A minibinder for a DUF2971 domain-containing protein

The target was a DUF2971 domain-containing protein from Eubacteriales.

Target sequence: MNSSENIRNAFKVVYKTYENIDKMMKYCKVICEDNNYVQCTNKFLRWKSDSDFYGWAINNFILIFQNKSDMEYENGLRNGPLYVLEIDFNYECIPTVYISKYEYKNIDTWSGQFSAADNWRFYWPVRKREYFKQEKIGEYDIYLPEVNSEIAREKYYLGLERAVRYSEDLVDINSDNIAEKIFERFNLLRDI

Starting binder sequence: SKKMAKKLIKELKEILKRADEENKKIAKSMIKELEELLGSDSEEFKAAVMLAAFFVFNYLFDN

Predicted starting complex, target first:
């Protein structure tokens, strides 16, 4: 197989993966309300950049949901956690889906809208240990504020108070198990 | 990555049982490459794992 053929095949695999991630995200949007969740994001959140070639291709996708049982604020968001679906092409060659709960105090003060570029506000808190300490309870990673982190968390991460993260291998999610793997997991997260 | 490679080989072998001729050929090639690279810490191994993971995901999602 020559170099041109190898390059072509690599792009085909990436584009096919993007196609199926798009189907997955669209399906979540279609079924979320039947599973007692509403989607808070009009577009998926992602990072991209013209000036940094690592940002030429999207390698992280975030959708945000809230539970319909939580009381709605005037801004359209609800008095309850954000439930975060994150698809990530990990540097360690392990494509991963994270299913998480993010807890905040002052959602009623927000604009009620997310920019697609807000991806980093949800991406970094569970990866940069500077402002959050990590603990483990069973299969879940728990992220709690570090001492003297309040100003930074307000400035960068919407005042995030706590995150609970569950991990799945991307290969374990398919068209038949999305409700089980994602929305049933969100239900379990409500009690953690 | 060694755990994920073994998991992917197992999944690829299941695909071999059910897939059409074209996907069987691809799965066989990926199994061979993963088995040859297993135990290395090379960038080639990491790339093979990632491509196999995408192929398995794409196959299972479509079928």
């Amino acid at each position: 197989m020559n170099s041109s053929e190898n390059i072509r095949n690599a792009f085909k695999v990436v584009y096919k993966t993007y196609e199926n991630i798009d189907k997955m995200m669209k399906y979540c949007k279609v079924i979320c309300e039947d599973n007692n969740y509403v989607q808070c994001t009009n577009k998926f959140l992602r990072w991209k950049s013209d000036s940094d070639f690592y940002g030429w291709a999207i390698n992280n996708f975030i959708l945000i949901f809230q539970n319909k049982s939580d009381m709605e604020y005037e801004n359209g968001l609800r008095n309850g956690p954000l439930y975060v679906l994150e698809i990530d092409f990990n540097y360690e060659c392990i494509p991963t889906v994270y299913i998480s709960k993010y807890e905040y105090k002052n959602i009623d003060t927000w604009s009620g809208q997310f920019s697609a570029a807000d991806n980093w506000r949800f991406y970094w808190p569970v990866r940069k240990r500077e402002y959050f300490k990590q603990e483990k309870i069973g299969e879940y990673d728990i992220y709690l504020p570090e001492v003297n982190s309040e100003i930074a968390r307000e400035k960068y991460y919407l005042g995030l108070e706590r995150a609970v993260r569950y991990s799945e291998d991307l290969v374990d999610i398919n068209s038949d198990n999305i409700a089980e793997k994602i929305f049933e997991r969100f239900n379990l997260l409500r009690d953690i | 990555s060694k755990k994920m490679a073994k998991k992917l080989i197992k999944e690829l072998k299941e695909i071999l049982k059910r897939a059409d001729e074209e996907n069987k050929k691809i799965a066989k090639s990926m199994i061979k490459e993963l088995e040859e690279l297993l135990g290395s810490d090379s960038e080639e191994f990491k790339a093979a794992v990632m491509l196999a993971a995408f192929f398995v995901f794409n196959y299972l999602f479509d079928n």

Every structure and outcome here reflects a computer prediction of the interface, not a laboratory measurement.

The first candidate, V49Y/F54Y, scored far below the starting design. On the binder's third helix, V49 had rested against target C93, and F54 against target V13, T17, F89 and P95. The tyrosines may have been too bulky or polar for these largely nonpolar sites, but no reliable complex emerged, and neither change could be blamed alone.

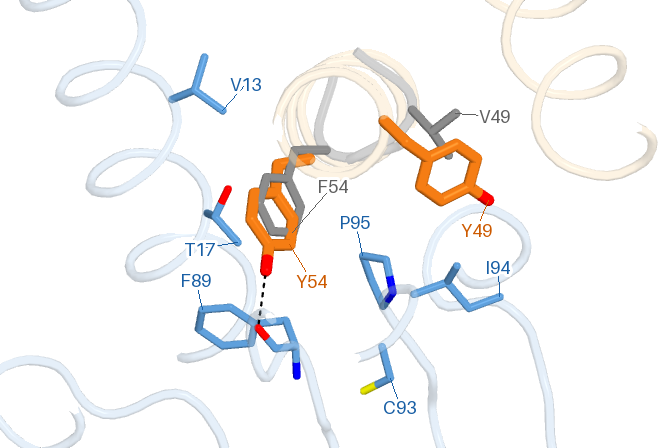
V49Y/F54Y near target V13, F89, C93 and P95, with old side chains gray, new ones orange and target residues blue. The close-ups each come from a single predicted structure, whose polar contacts are dashed; the text counts only contacts that most of the models share.

With S1M/K7R, computed binding went up. At the binder's amino terminus, serine had lacked a steady partner, whereas methionine reached the hydrophobic target residue I94. Arginine kept lysine's salt bridges from the first helix to target D169 and D172. Elsewhere, binder E22 paired with target K12 and binder I26 met target N9, although binder F54 left target V13 and binder E43 approached the like-charged target E92. The changes were not separated, and both entered the current lead.

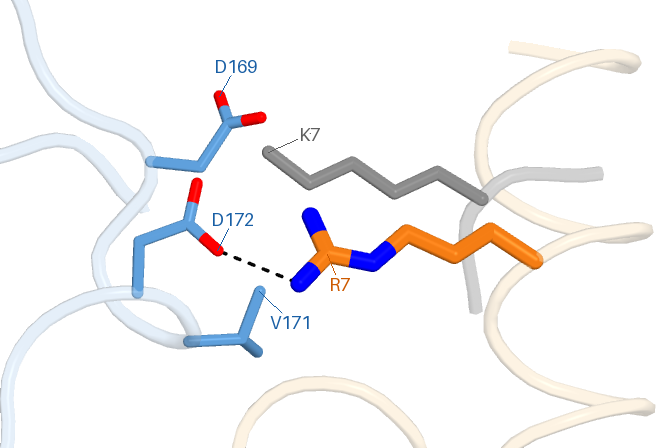
K7R beside target D169, V171 and D172.

The modelled interface deteriorated sharply with I26N/F57I. Binder I26, on the second helix, had touched target N9, while F57, on the third, had spanned target T17, N20, M24, L170 and V171. Both changes removed nonpolar surface, so either could have weakened packing, and the binder's placement became uncertain.

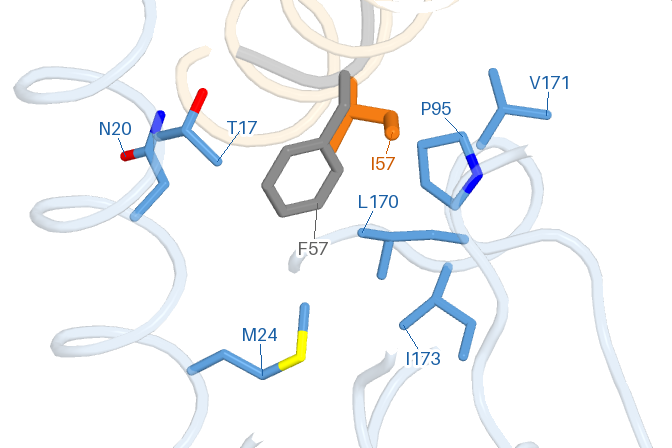
F57I among target T17, N20, M24, L170 and V171.

Candidate D62F scored below the current lead. Near the binder's carboxyl terminus, aspartate had formed salt bridges with target K16 and K23. Phenylalanine instead lay against target K23 and S175, while binder F61 lost its contact with that lysine. The new packing apparently did not repay the lost charge pairing.

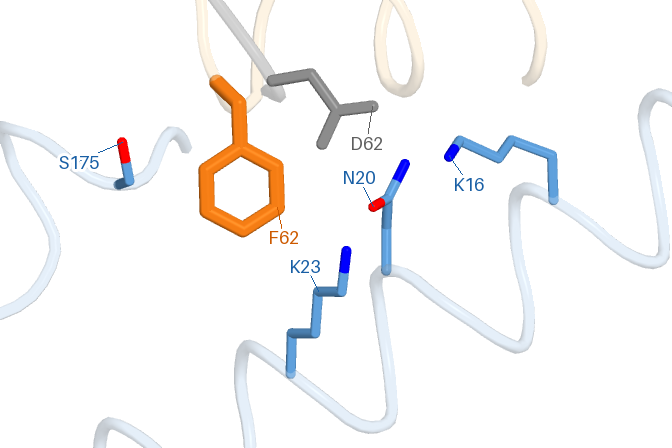
D62F near target K16, K23 and S175.

F54E/F57W sent computed binding down steeply. In the current lead, F54 sat among target V14, T17, F89, P95 and L170, probably a costly place to bury a charge. Tryptophan may also have crowded the site of binder F57, beside target M24 and V171. With no dependable structure, both explanations remained guesses.

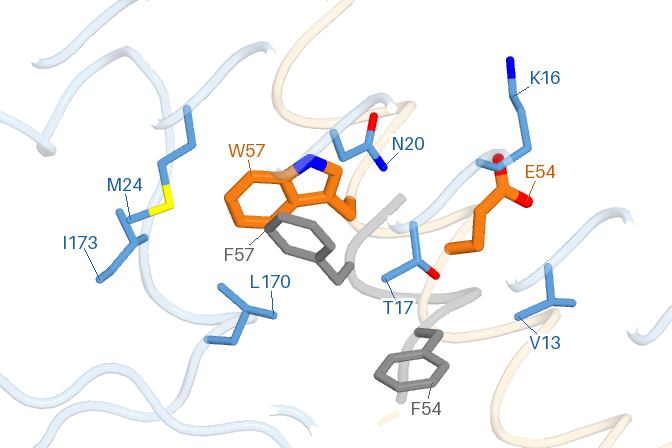
F54E/F57W with target V13, T17, M24 and L170.

M50K left computed binding about the same and was not kept. Methionine, on the binder's third helix, had contacted target Y91 and P95. Lysine retained the proline contact and formed a hydrogen bond to the backbone of target F89. Its flexible carbon chain plausibly stood in for methionine while its charged tip found a polar partner.

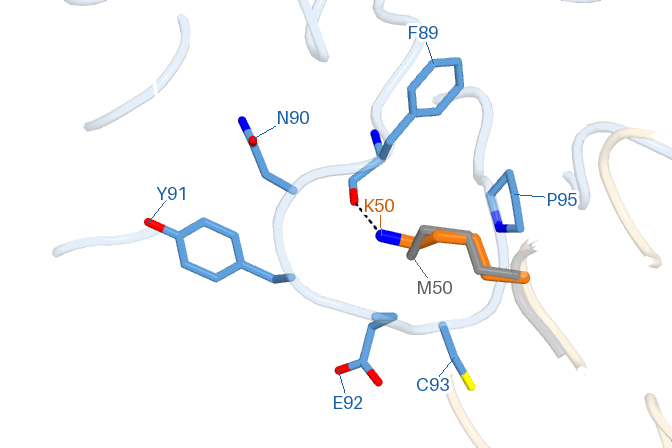
M50K beside target F89, Y91 and P95.

Candidate F61L/D62W scored far below the current lead. Binder F61 had nestled among target N20, K23, M24, N174, S175 and I178. Leucine still touched target N20 and N174 and made backbone hydrogen bonds with S175, but lost the rest. Tryptophan traded the salt bridges of binder D62 for packing against target K23 and S175, and binder F57 lost target T17 and M24. Poorer packing and lost charge pairing may both have contributed.

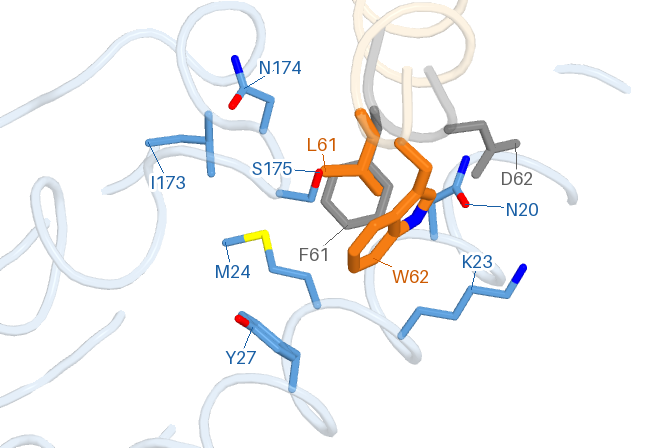
F61L/D62W near target N20, K23, M24, N174 and S175.

With M50F, the modelled interface deteriorated greatly. Where methionine had met only target Y91 and P95, the ring also reached F89, N90, C93 and I94. Farther along the helix, binder D62 lost its salt bridge to target K23. The wider contact did not explain the decline, though a rigid ring might have disturbed the seating of the helix.

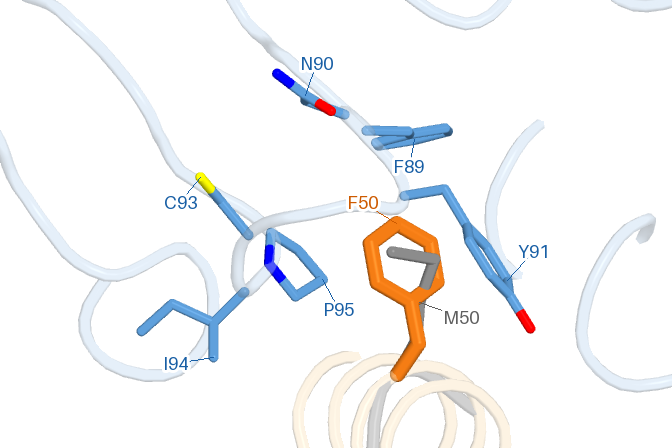
M50F among target F89, N90, Y91, C93, I94 and P95.

Computed binding went far down with F61V, and the binder could not be placed reliably. Short, branched valine probably could not fill the space the ring had occupied between target M24, N174 and I178, and it is also less suited to a helix.

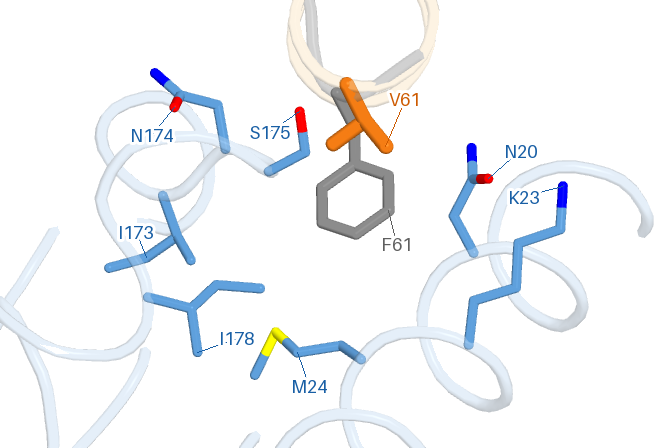
F61V with target N20, M24, N174 and I178.

R7Y scored far below the current lead. Tyrosine lacked the positive charge with which arginine had engaged target D169 and D172. No convincing complex was predicted, but this single change suggested that the acidic patch was an important anchor for the binder's first helix.

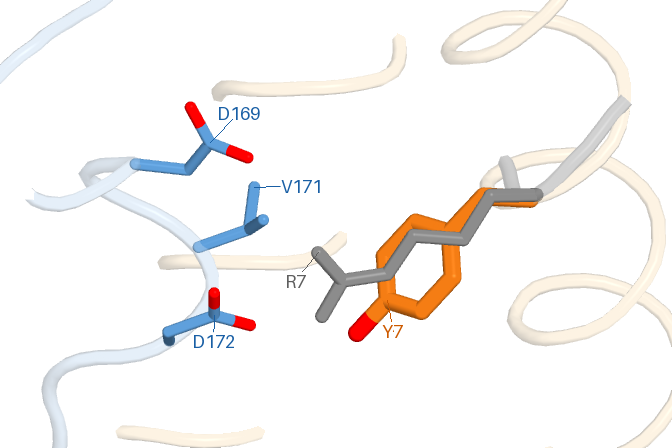
R7Y beside target D169, V171 and D172.

Candidate N58D scored about level with the current lead and was not carried forward. On the binder's third helix, asparagine had lain against target K16 and T17 and hydrogen-bonded to T17, N20 and the backbone of V13 and T17. Aspartate, similar in shape, preserved everything except the bond to target V13, which probably explained the tolerance.

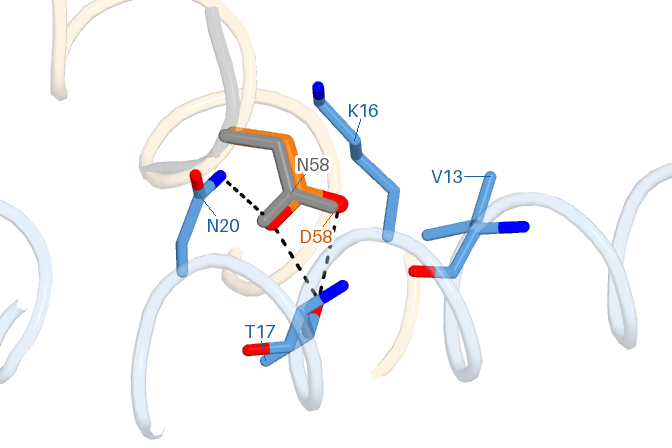
N58D among target V13, K16, T17 and N20.

After M4W/F54N, the modelled interface deteriorated severely, leaving no trustworthy arrangement. M4, on the binder's first helix, had leaned on target I94 and D169, where tryptophan may have been too large. Asparagine at binder position 54 brought a polar amide to the hydrophobic site around target F89 and P95. Either could have been responsible.

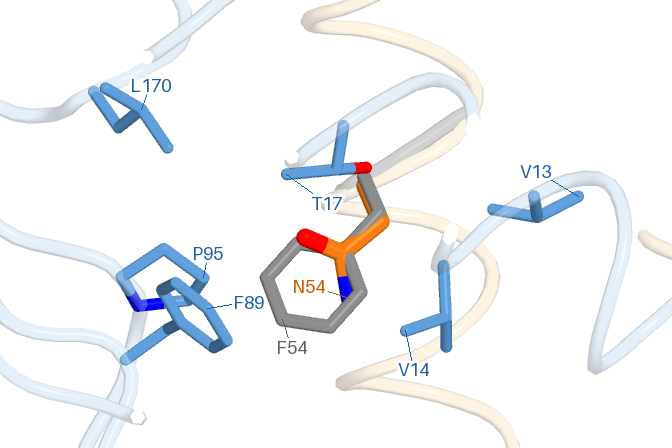
F54N near target V14, F89, P95 and L170.

R7L/E43L drove computed binding far down. Replacing E43, on the binder's third helix, removed a possible repulsion from target E92, but replacing R7 removed the partner of target D169 and D172. The bound position was unresolved. As with R7Y, the lost positive charge was a plausible cause, although it was not isolated here.

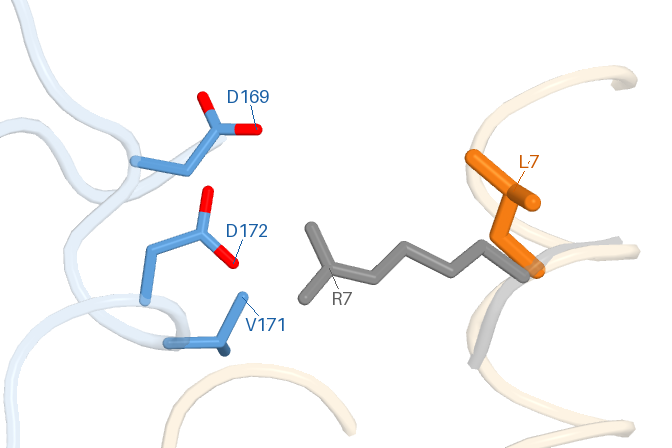
R7L beside target D169, V171 and D172.

With F54L, the modelled interface improved, and this candidate became the current lead. Leucine kept target F89 and P95 but gave up the ring's contacts with V14, T17 and L170. A salt bridge between binder K46 and target E92 also disappeared. These losses did not explain the gain; perhaps a smaller side chain that was still hydrophobic fitted with less strain.

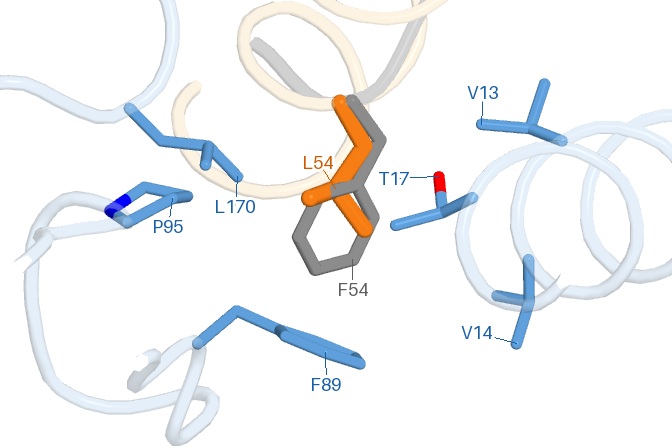
F54L among target V14, T17, F89, P95 and L170.

N58K scored far below this new lead and gave no credible bound structure. Lysine was probably too long to reproduce asparagine's close hydrogen bonds with target T17 and N20, and it would have brought a positive charge near target K16.

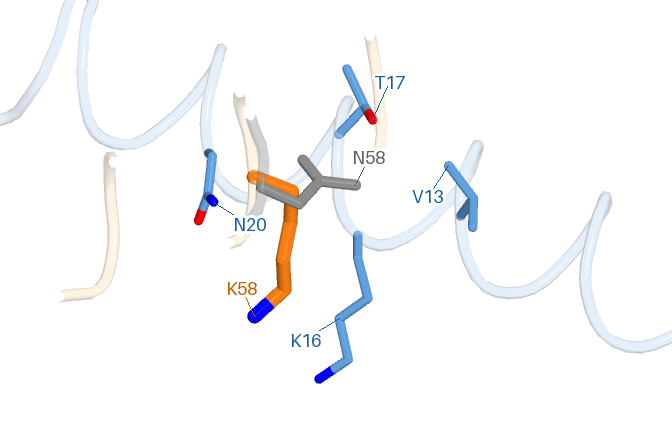
N58K near target V13, K16, T17 and N20.

Computed binding went down sharply for F55I/N58M. On the binder's third helix, isoleucine replaced a ring that had covered target V13, while methionine lacked the amide that had bonded to target T17 and N20. The predicted complex was too uncertain to show what either new residue did.

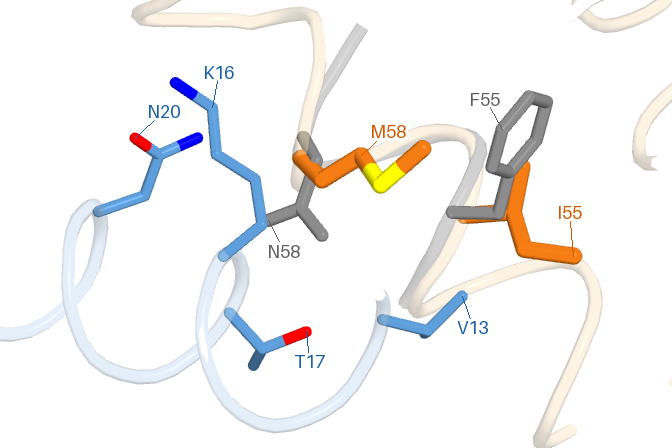
F55I/N58M with target V13, K16, T17 and N20.

V56G/N58L caused a large deterioration in the modelled interface, with no well-defined placement. Glycine removed the binder side chain that had touched target V171 and may have loosened the third helix. Leucine, though close to asparagine in size, could not supply its hydrogen bonds to target T17 and N20. The two effects could not be separated.

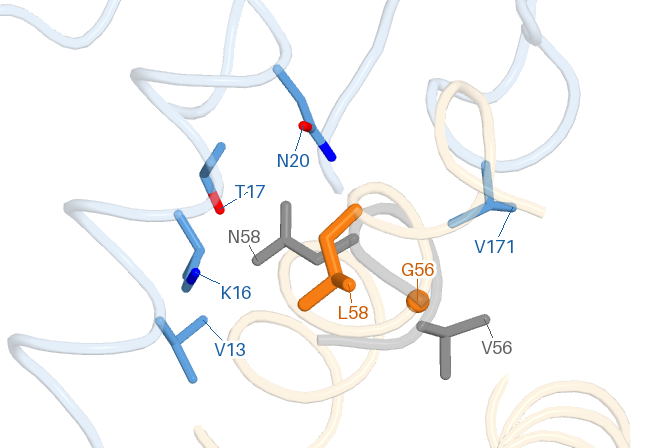
V56G/N58L near target T17, N20 and V171.

On its own, F57I scored far below the current lead. Isoleucine kept target L170 and V171 and gained P95, but no longer reached T17, N20 or M24. Binder R7 also lost target D169, binder V56 lost target V171, and binder N58 lost its bond to the backbone of target T17. The ring's reach therefore seemed to support the surrounding contacts too.

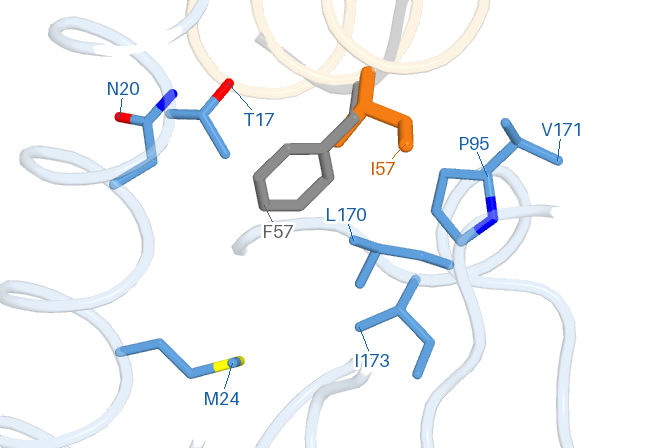
F57I among target T17, N20, M24, P95, L170 and V171.

The best design overall carried S1M/K7R/F54L. It scored far above the starting design, and its interface was predicted with confidence.

Final binder sequence: MKKMAKRLIKELKEILKRADEENKKIAKSMIKELEELLGSDSEEFKAAVMLAALFVFNYLFDN

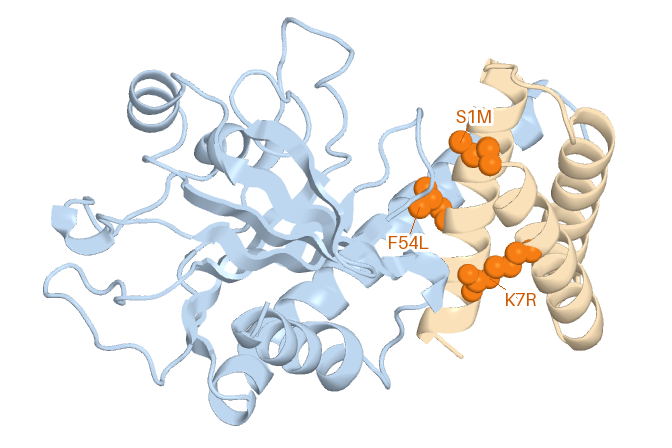
The final complex, with the target pale blue, the binder pale orange and side chains that differ from the start as orange spheres.

The predictions favored a binder whose third helix carried most of the interface. They preferred phenylalanine at binder position 57, bridging target T17, N20 and M24 to L170 and V171, and at position 61, beside target M24, N174 and I178. Binder position 58 suited a short hydrogen-bonding residue, asparagine or aspartate, facing target T17 and N20. Near target P95, leucine did better than phenylalanine at binder position 54, and flexible methionine or lysine served at position 50.

Around this core, the predictions favored complementary charges: a positive residue at binder position 7 for target D169 and D172, and aspartate at position 62 for target K16 and K23. Binder M1, against target I94, was favored together with R7, though its own share was unknown. The clearest things to avoid were small branched residues at binder positions 57 and 61, lysine at 58, phenylalanine at 50, and uncharged aromatics at 7 or 62. Polar residues at 54 and nonpolar ones at 58 also looked unfavorable, but were tested only alongside other changes.